An arginine sits at the edge of a largely hydrophobic sheet on the target, a tail fiber protein, placing a positive charge beside exposed isoleucine, leucine, valine and methionine side chains. The binder is an antibody Fv, numbered sequentially along each chain. All structures and all shifts in binding described here come from computation, and none has been checked by experiment.

Target sequence: MRGVSATALDVAASITATGNGAAVNVGDYQGIALLVLNAGATNAGTDTIKLQHSADGSTGWTDVPGGAFAAVGTAASEQSLMINADRLLKFVRVVDTLAGGATSVVRSVHLVGRKQYS

Starting design: VH: EVQLVQSGAEVKKPGESLKISCKGSGYTFTKFLLGWVRQMPGKGLEWMGDIAPEFLLPTYSEKFKVQVTISADKSISTAYLQWSSLKASDTAMYYCARIGVLQGGTFSFFLDYWGQGTLVTVSS VL: DIVMTQTPLSLSVTPGQPASISCRSSQSLDEIFGLTFLHWYLQKPGQSPQLLIYKVSNRASGVPDRFSGSGSGTDFTLKISRVEAEDVGVYYCSQFSELLFTFGQGTKVEIK

The first trial mutates heavy-chain valine 101, which rests against target Leu34 from CDR-H3, to glycine. Predicted affinity increases, and the mutation is kept. Gly101 makes no lasting contact, but the pose shifts, so removing a branched side chain may let the loop settle differently.

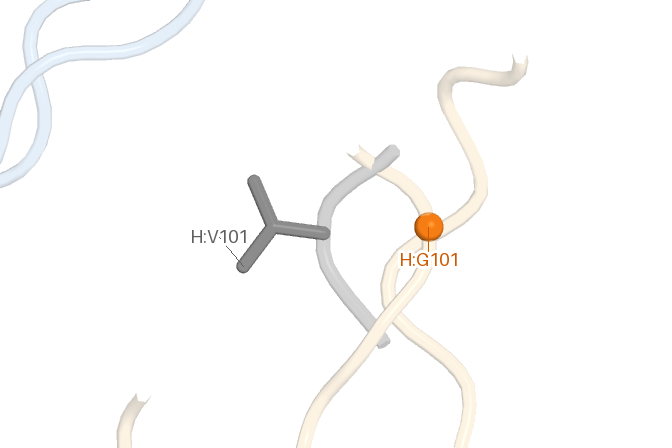
Heavy-chain valine 101 to glycine, with old in gray and new in orange; target residues, otherwise blue, are too distant to appear. These views use one predicted model apiece and draw its polar contacts as dashes; the text counts only contacts that most of the models share.

Heavy-chain phenylalanine 107 to asparagine and phenylalanine 109 to serine replace rings touching target Val36 and Glu78, and target Leu34, respectively. The variant is a far poorer predicted binder. It cannot be placed reliably, perhaps because small polar groups cover this hydrophobic surface badly.

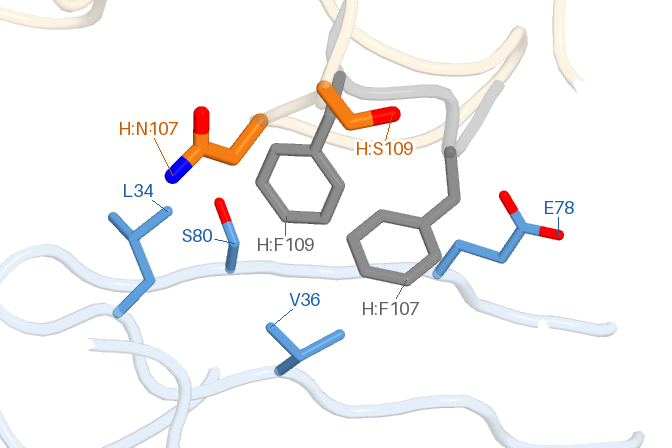
Heavy-chain phenylalanine 107 to asparagine and phenylalanine 109 to serine, with target Leu34, Val36 and Glu78.

Next, heavy-chain leucine 102, against target Ser80, and light-chain leucine 99, against target Ile32, Leu34 and Gly113, both become phenylalanine. The pair is predicted to be beneficial and is carried forward. Heavy-chain Phe102 meets target Leu34 and forms a backbone hydrogen bond to Ser80, while light-chain Phe99 lies against target Ile32 and Arg114. Either larger ring may fill the interface better.

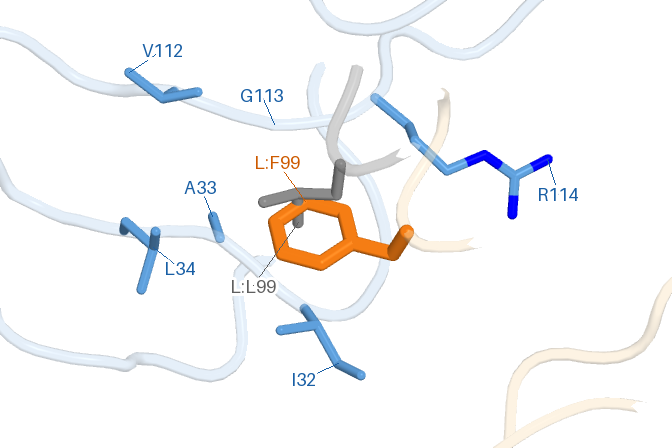
Light-chain leucine 99 to phenylalanine, with target Ile32, Leu34 and Arg114.

Heavy-chain aspartate 50 to lysine accompanies light-chain glutamate 98 to serine. The aspartate grazes target Ile32, and the glutamate contacts target Arg2, Gly3 and Arg114. Predicted affinity decreases sharply, and no dependable pose emerges. A more positive binder plausibly suits these arginines poorly.

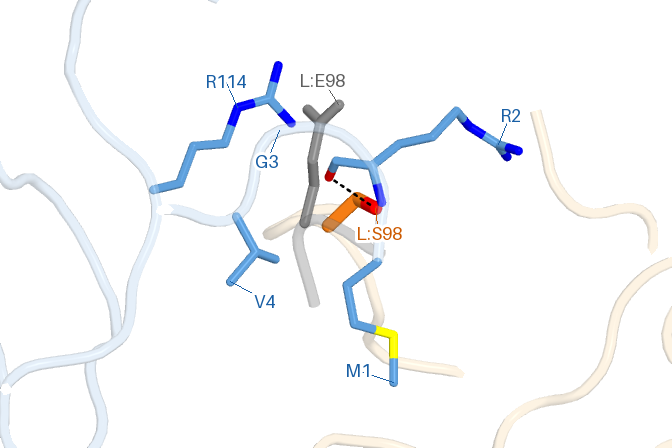
Light-chain glutamate 98 to serine, with target Arg2, Gly3 and Arg114.

Heavy-chain glycine 101, which lacks a steady partner, is then mutated to leucine. This gives a better predicted binder, now the best design so far. Leu101 reaches target Leu34, and heavy-chain Phe102 trades its hydrogen bond for packing against target Val36, Gln79 and Ser80. Leucine branches farther from the backbone than valine and may therefore supply contact without crowding the loop.

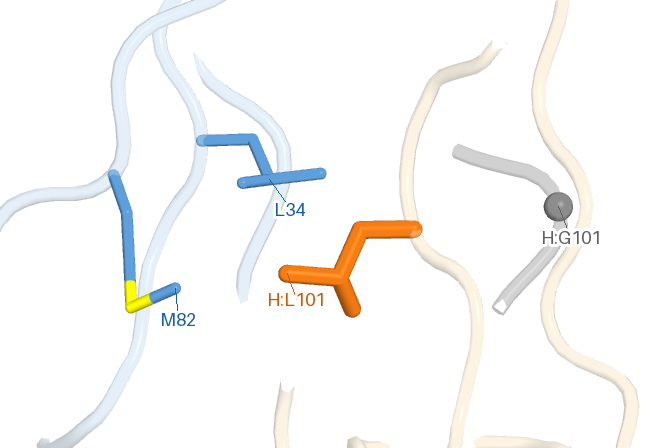
Heavy-chain glycine 101 to leucine, with target Leu34 and Met82.

One trial combines heavy-chain leucine 33 to aspartate, phenylalanine 107 to tyrosine and phenylalanine 109 to isoleucine with light-chain glutamate 98 to proline. On the target, the leucine touches Met82, the rings together cover Leu34, Val36 and Val112, and the glutamate meets Arg114. The set is predicted to be strongly deleterious. Without a reliable pose, a charge beside methionine and a proline-constrained loop are only candidate causes.

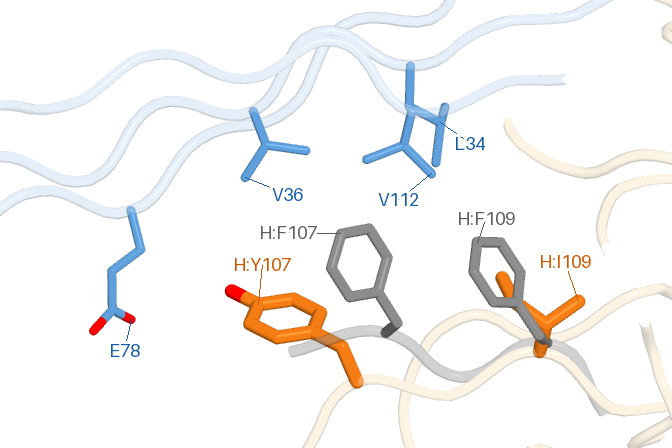
Heavy-chain phenylalanine 107 to tyrosine and phenylalanine 109 to isoleucine, with target Leu34, Val36 and Val112.

Heavy-chain glycine 105 to arginine is tried with light-chain glutamate 31 to phenylalanine, phenylalanine 33 to serine and glutamate 98 to tyrosine. The glycine brushes target Glu78, position 31 has no steady partner, and the latter two touch target His110 and Arg114, respectively. Predicted affinity falls steeply. Light-chain Tyr98 gains a backbone hydrogen bond to target Arg114, but the new arginine and phenylalanine add little. Lost packing at light-chain position 33 and heavy-chain Phe102 may contribute.

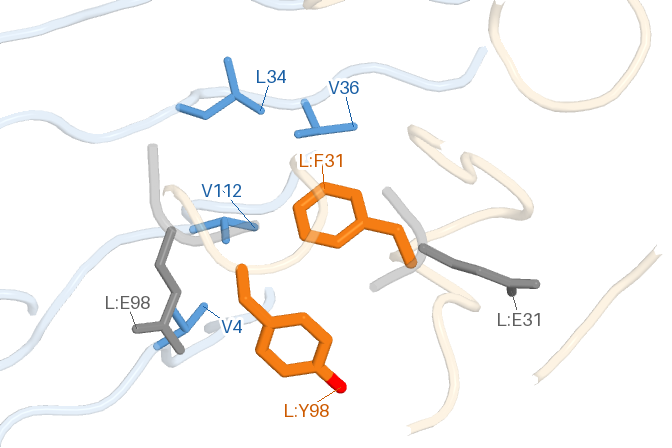
Light-chain glutamate 98 to tyrosine and glutamate 31 to phenylalanine, with target Val4, Leu34, Val36 and Val112.

Heavy-chain leucine 101 to threonine joins light-chain aspartate 30 to glutamate, glutamate 31 to leucine and phenylalanine 99 to leucine. Beforehand, position 101 touches target Leu34, position 30 target Gly3 and the Val4 backbone, and position 99 target Ile32 and Gly113, while position 31 is free. The result is a much poorer predicted binder. Of the new residues, only light-chain Leu99 even grazes the target, at Arg114, suggesting that too many supports disappear together.

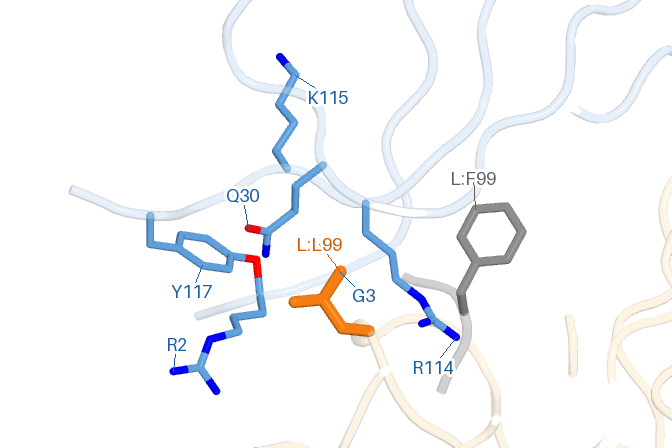
Light-chain phenylalanine 99 to leucine, with target Arg2, Gly3 and Arg114.

Light-chain phenylalanine 33, which leans on target His110, is mutated alone to alanine. Predicted affinity decreases. Ala33 holds no contact, and although light-chain Phe96 picks up target Val4, this apparently cannot replace the ring's packing against histidine.

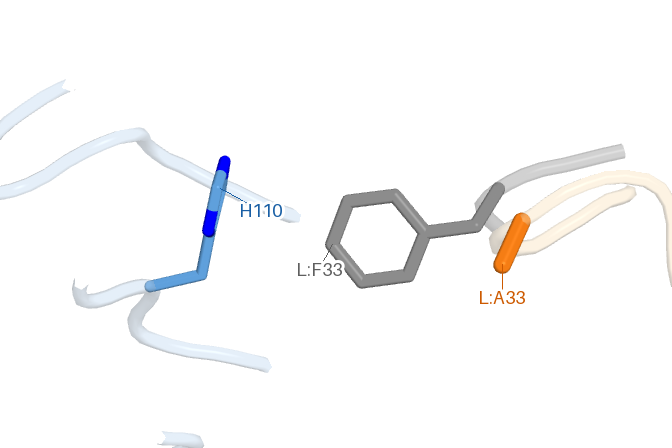
Light-chain phenylalanine 33 to alanine, with target His110.

Heavy-chain glutamine 103 to aspartate comes with light-chain aspartate 30 to proline, glutamate 98 to phenylalanine and phenylalanine 99 to leucine. The glutamine has no steady contact, whereas the others collectively engage target Gly3, Val4, Ile32, Gly113 and Arg114. The combination is predicted to be deleterious. Light-chain Phe98 spreads over target Val4, Ile32, Ala33, Leu34 and Gly113, and the new leucine retains target Ile32. This seemingly fails to offset losing the Arg114 contact and the hydrogen bond to Val4.

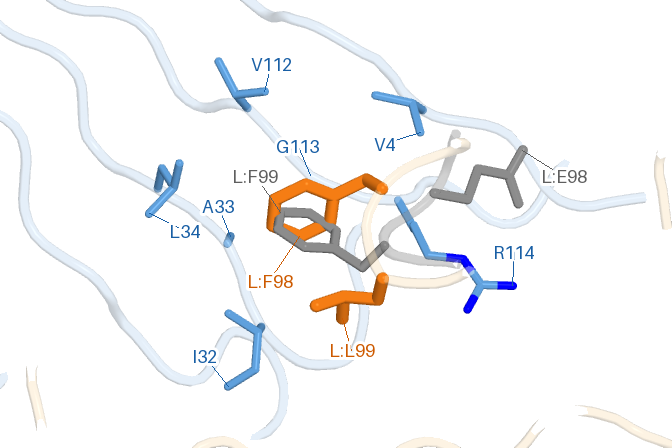
Light-chain glutamate 98 to phenylalanine and phenylalanine 99 to leucine, with target Val4, Ile32, Leu34 and Arg114.

Light-chain glutamate 98 to aspartate shortens the acid lying against target Arg114. The mutation is predicted to be neutral and is not retained. Asp98 forms salt bridges with target Arg2 and Arg114, whose benefit may be cancelled by the cost of stripping water from the charges.

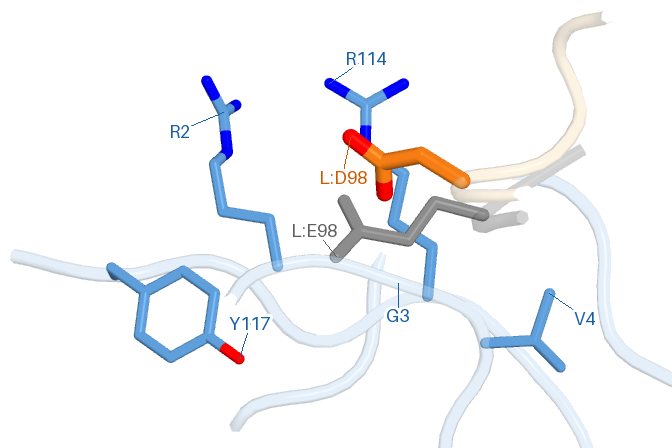
Light-chain glutamate 98 to aspartate, with target Arg2, Gly3 and Arg114.

Heavy-chain phenylalanine 107 to glutamate is paired with light-chain glutamate 98 to glutamine. The ring covers target Leu34, Val36 and Val112, and the original acid meets target Arg114. A poorer predicted binder results. Light-chain Gln98 touches target Gly3 and Val4 and makes a backbone hydrogen bond to Arg114, but heavy-chain Glu107 disengages, probably because a carboxylate is ill suited to that nonpolar patch.

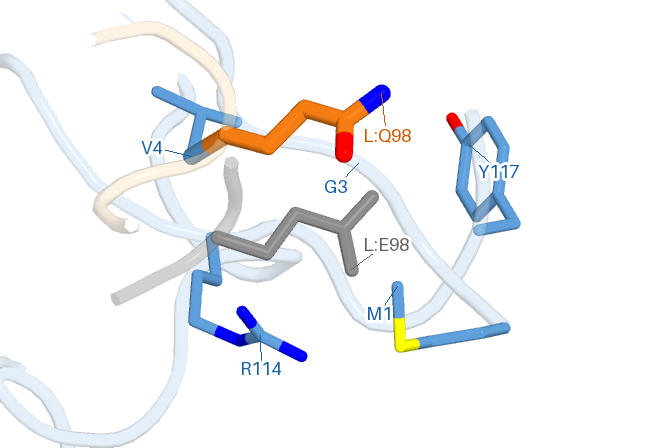
Light-chain glutamate 98 to glutamine, with target Gly3, Val4 and Arg114.

Heavy-chain leucine 34 to isoleucine is combined with light-chain aspartate 30 to glutamine, glutamate 31 to aspartate and glutamate 98 to aspartate. Of these, only positions 30 and 98 engage the target, at Gly3 and Val4 and at Arg114. Predicted affinity is essentially unchanged, and the set is left aside. Light-chain Asp98 makes a salt bridge to target Arg114 while the new glutamine loses contact, possibly an even exchange.

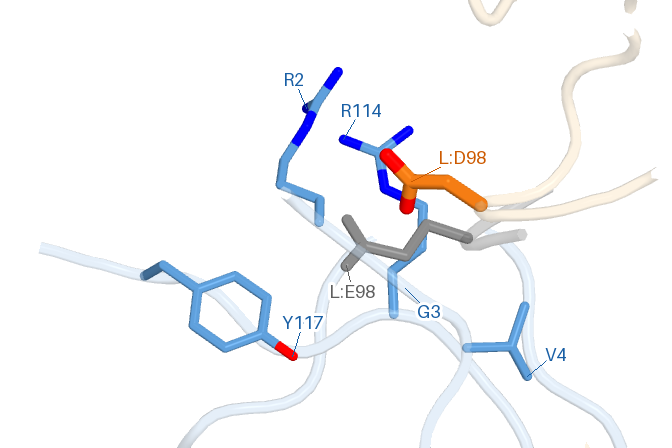
Light-chain glutamate 98 to aspartate, with target Arg2, Val4 and Arg114.

Heavy-chain threonine 59 to proline and phenylalanine 102 to methionine alter a residue skimming target Arg114 and a ring spanning target Val36, Gln79 and Ser80. Predicted affinity decreases greatly. Pro59 reaches target Ile32, but Met102 keeps only target Val36. Reduced coverage or backbone strain from proline could be responsible.

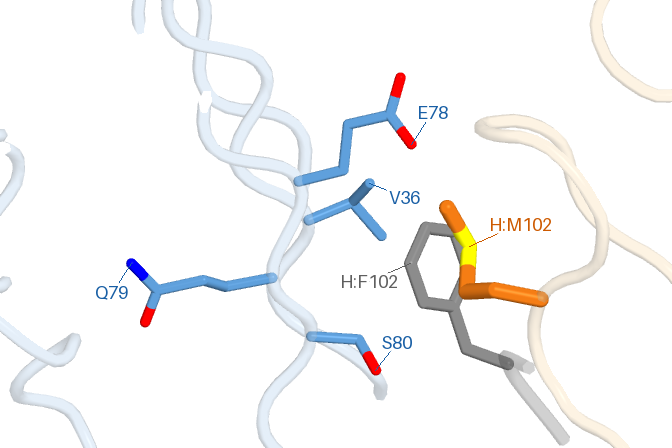
Heavy-chain phenylalanine 102 to methionine, with target Val36, Gln79 and Ser80.

Light-chain aspartate 30, which touches target Gly3 and hydrogen-bonds to the Val4 backbone, is changed alone to glutamine. The predicted effect is neutral, so the best design so far stands. Gln30 preserves the hydrogen bond, suggesting that the charge is dispensable.

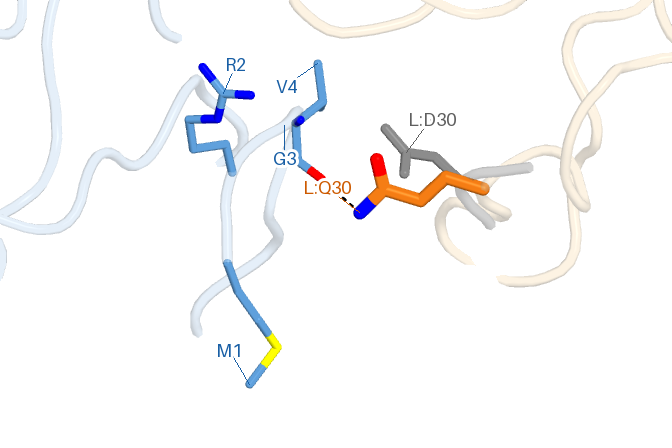
Light-chain aspartate 30 to glutamine, with target Gly3 and Val4.

Heavy-chain phenylalanine 107 to leucine is tried with light-chain aspartate 30 to glutamine, glutamate 98 to aspartate and leucine 100 to arginine. The ring lies over target Leu34, Val36 and Val112, the acids meet target Gly3, Val4 and Arg114, and position 100 lacks a steady partner. Predicted affinity increases, and all four mutations are kept. Light-chain Gln30 bonds to the target Val4 backbone, and light-chain Asp98 forms a salt bridge with target Arg114. Heavy-chain Leu107 makes only glancing contact, but its neighbors Leu101 and Phe102 gain target Met82 and Glu78, respectively. Repacking may thus underlie the gain, although no single mutation can be credited, and light-chain Arg100 sits near the like charge of target Arg114, which would ordinarily be unfavorable.

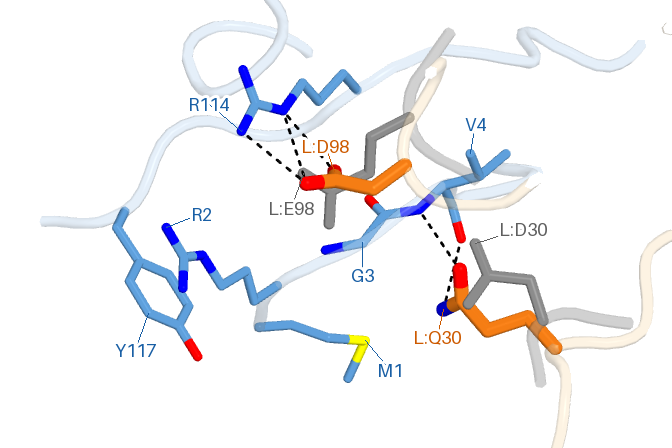
Light-chain glutamate 98 to aspartate and aspartate 30 to glutamine, with target Gly3, Val4 and Arg114.

Light-chain phenylalanine 33 to tryptophan enlarges a ring now touching target Ala6, His110 and Val112. It is predicted to be neutral and is not adopted. Trp33 keeps these contacts and adds target Val36, so phenylalanine may already cover the useful surface.

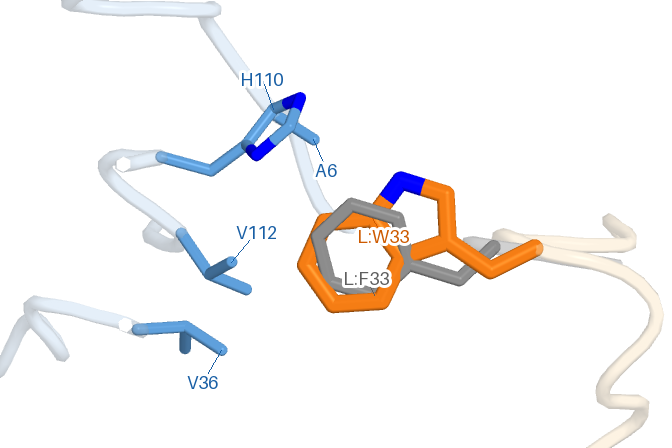
Light-chain phenylalanine 33 to tryptophan, with target Ala6, Val36, His110 and Val112.

The best design overall carries heavy-chain Leu101, Phe102 and Leu107 with light-chain Gln30, Asp98, Phe99 and Arg100. It is a far better predicted binder than the starting design, and its interface is modelled with confidence.

Final design: VH: EVQLVQSGAEVKKPGESLKISCKGSGYTFTKFLLGWVRQMPGKGLEWMGDIAPEFLLPTYSEKFKVQVTISADKSISTAYLQWSSLKASDTAMYYCARIGLFQGGTLSFFLDYWGQGTLVTVSS VL: DIVMTQTPLSLSVTPGQPASISCRSSQSLQEIFGLTFLHWYLQKPGQSPQLLIYKVSNRASGVPDRFSGSGSGTDFTLKISRVEAEDVGVYYCSQFSDFRFTFGQGTKVEIK

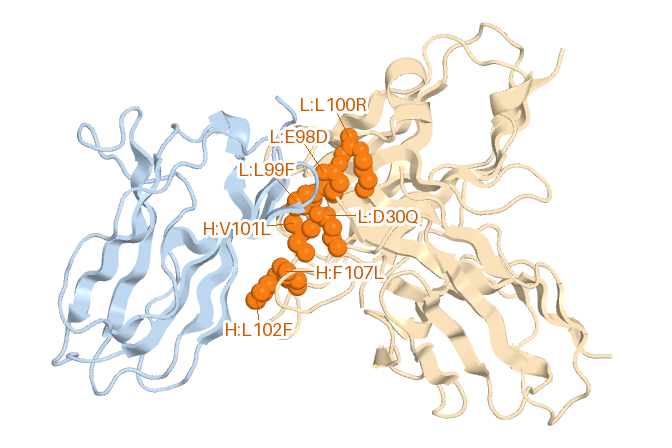
The final complex, with the target pale blue, the binder pale orange and side chains that differ from the start as orange spheres.

Against this target, the predictions favor broad hydrophobic coverage with a polar edge. Heavy-chain Ala52, Phe55 and Leu57, never varied, surround target Ile32. Leucine is favored at heavy-chain position 101, over target Leu34 and Met82, alongside heavy-chain Phe102 on the target strand from Glu78 to Ser80 and heavy-chain Phe109 on target Leu34. The light chain does best with an aromatic ring at position 33 against target His110 and phenylalanine at position 99 between target Ile32 and Arg114. At the edge, the models favor a hydrogen-bonding side chain at light-chain position 30 for the target Val4 backbone, and either acid at light-chain position 98 beside target Arg114. They argue against shrinking light-chain Phe33 and, less firmly because the mutations come in groups, against removing that acid or putting polar or charged residues at heavy-chain positions 33, 101, 107 and 109.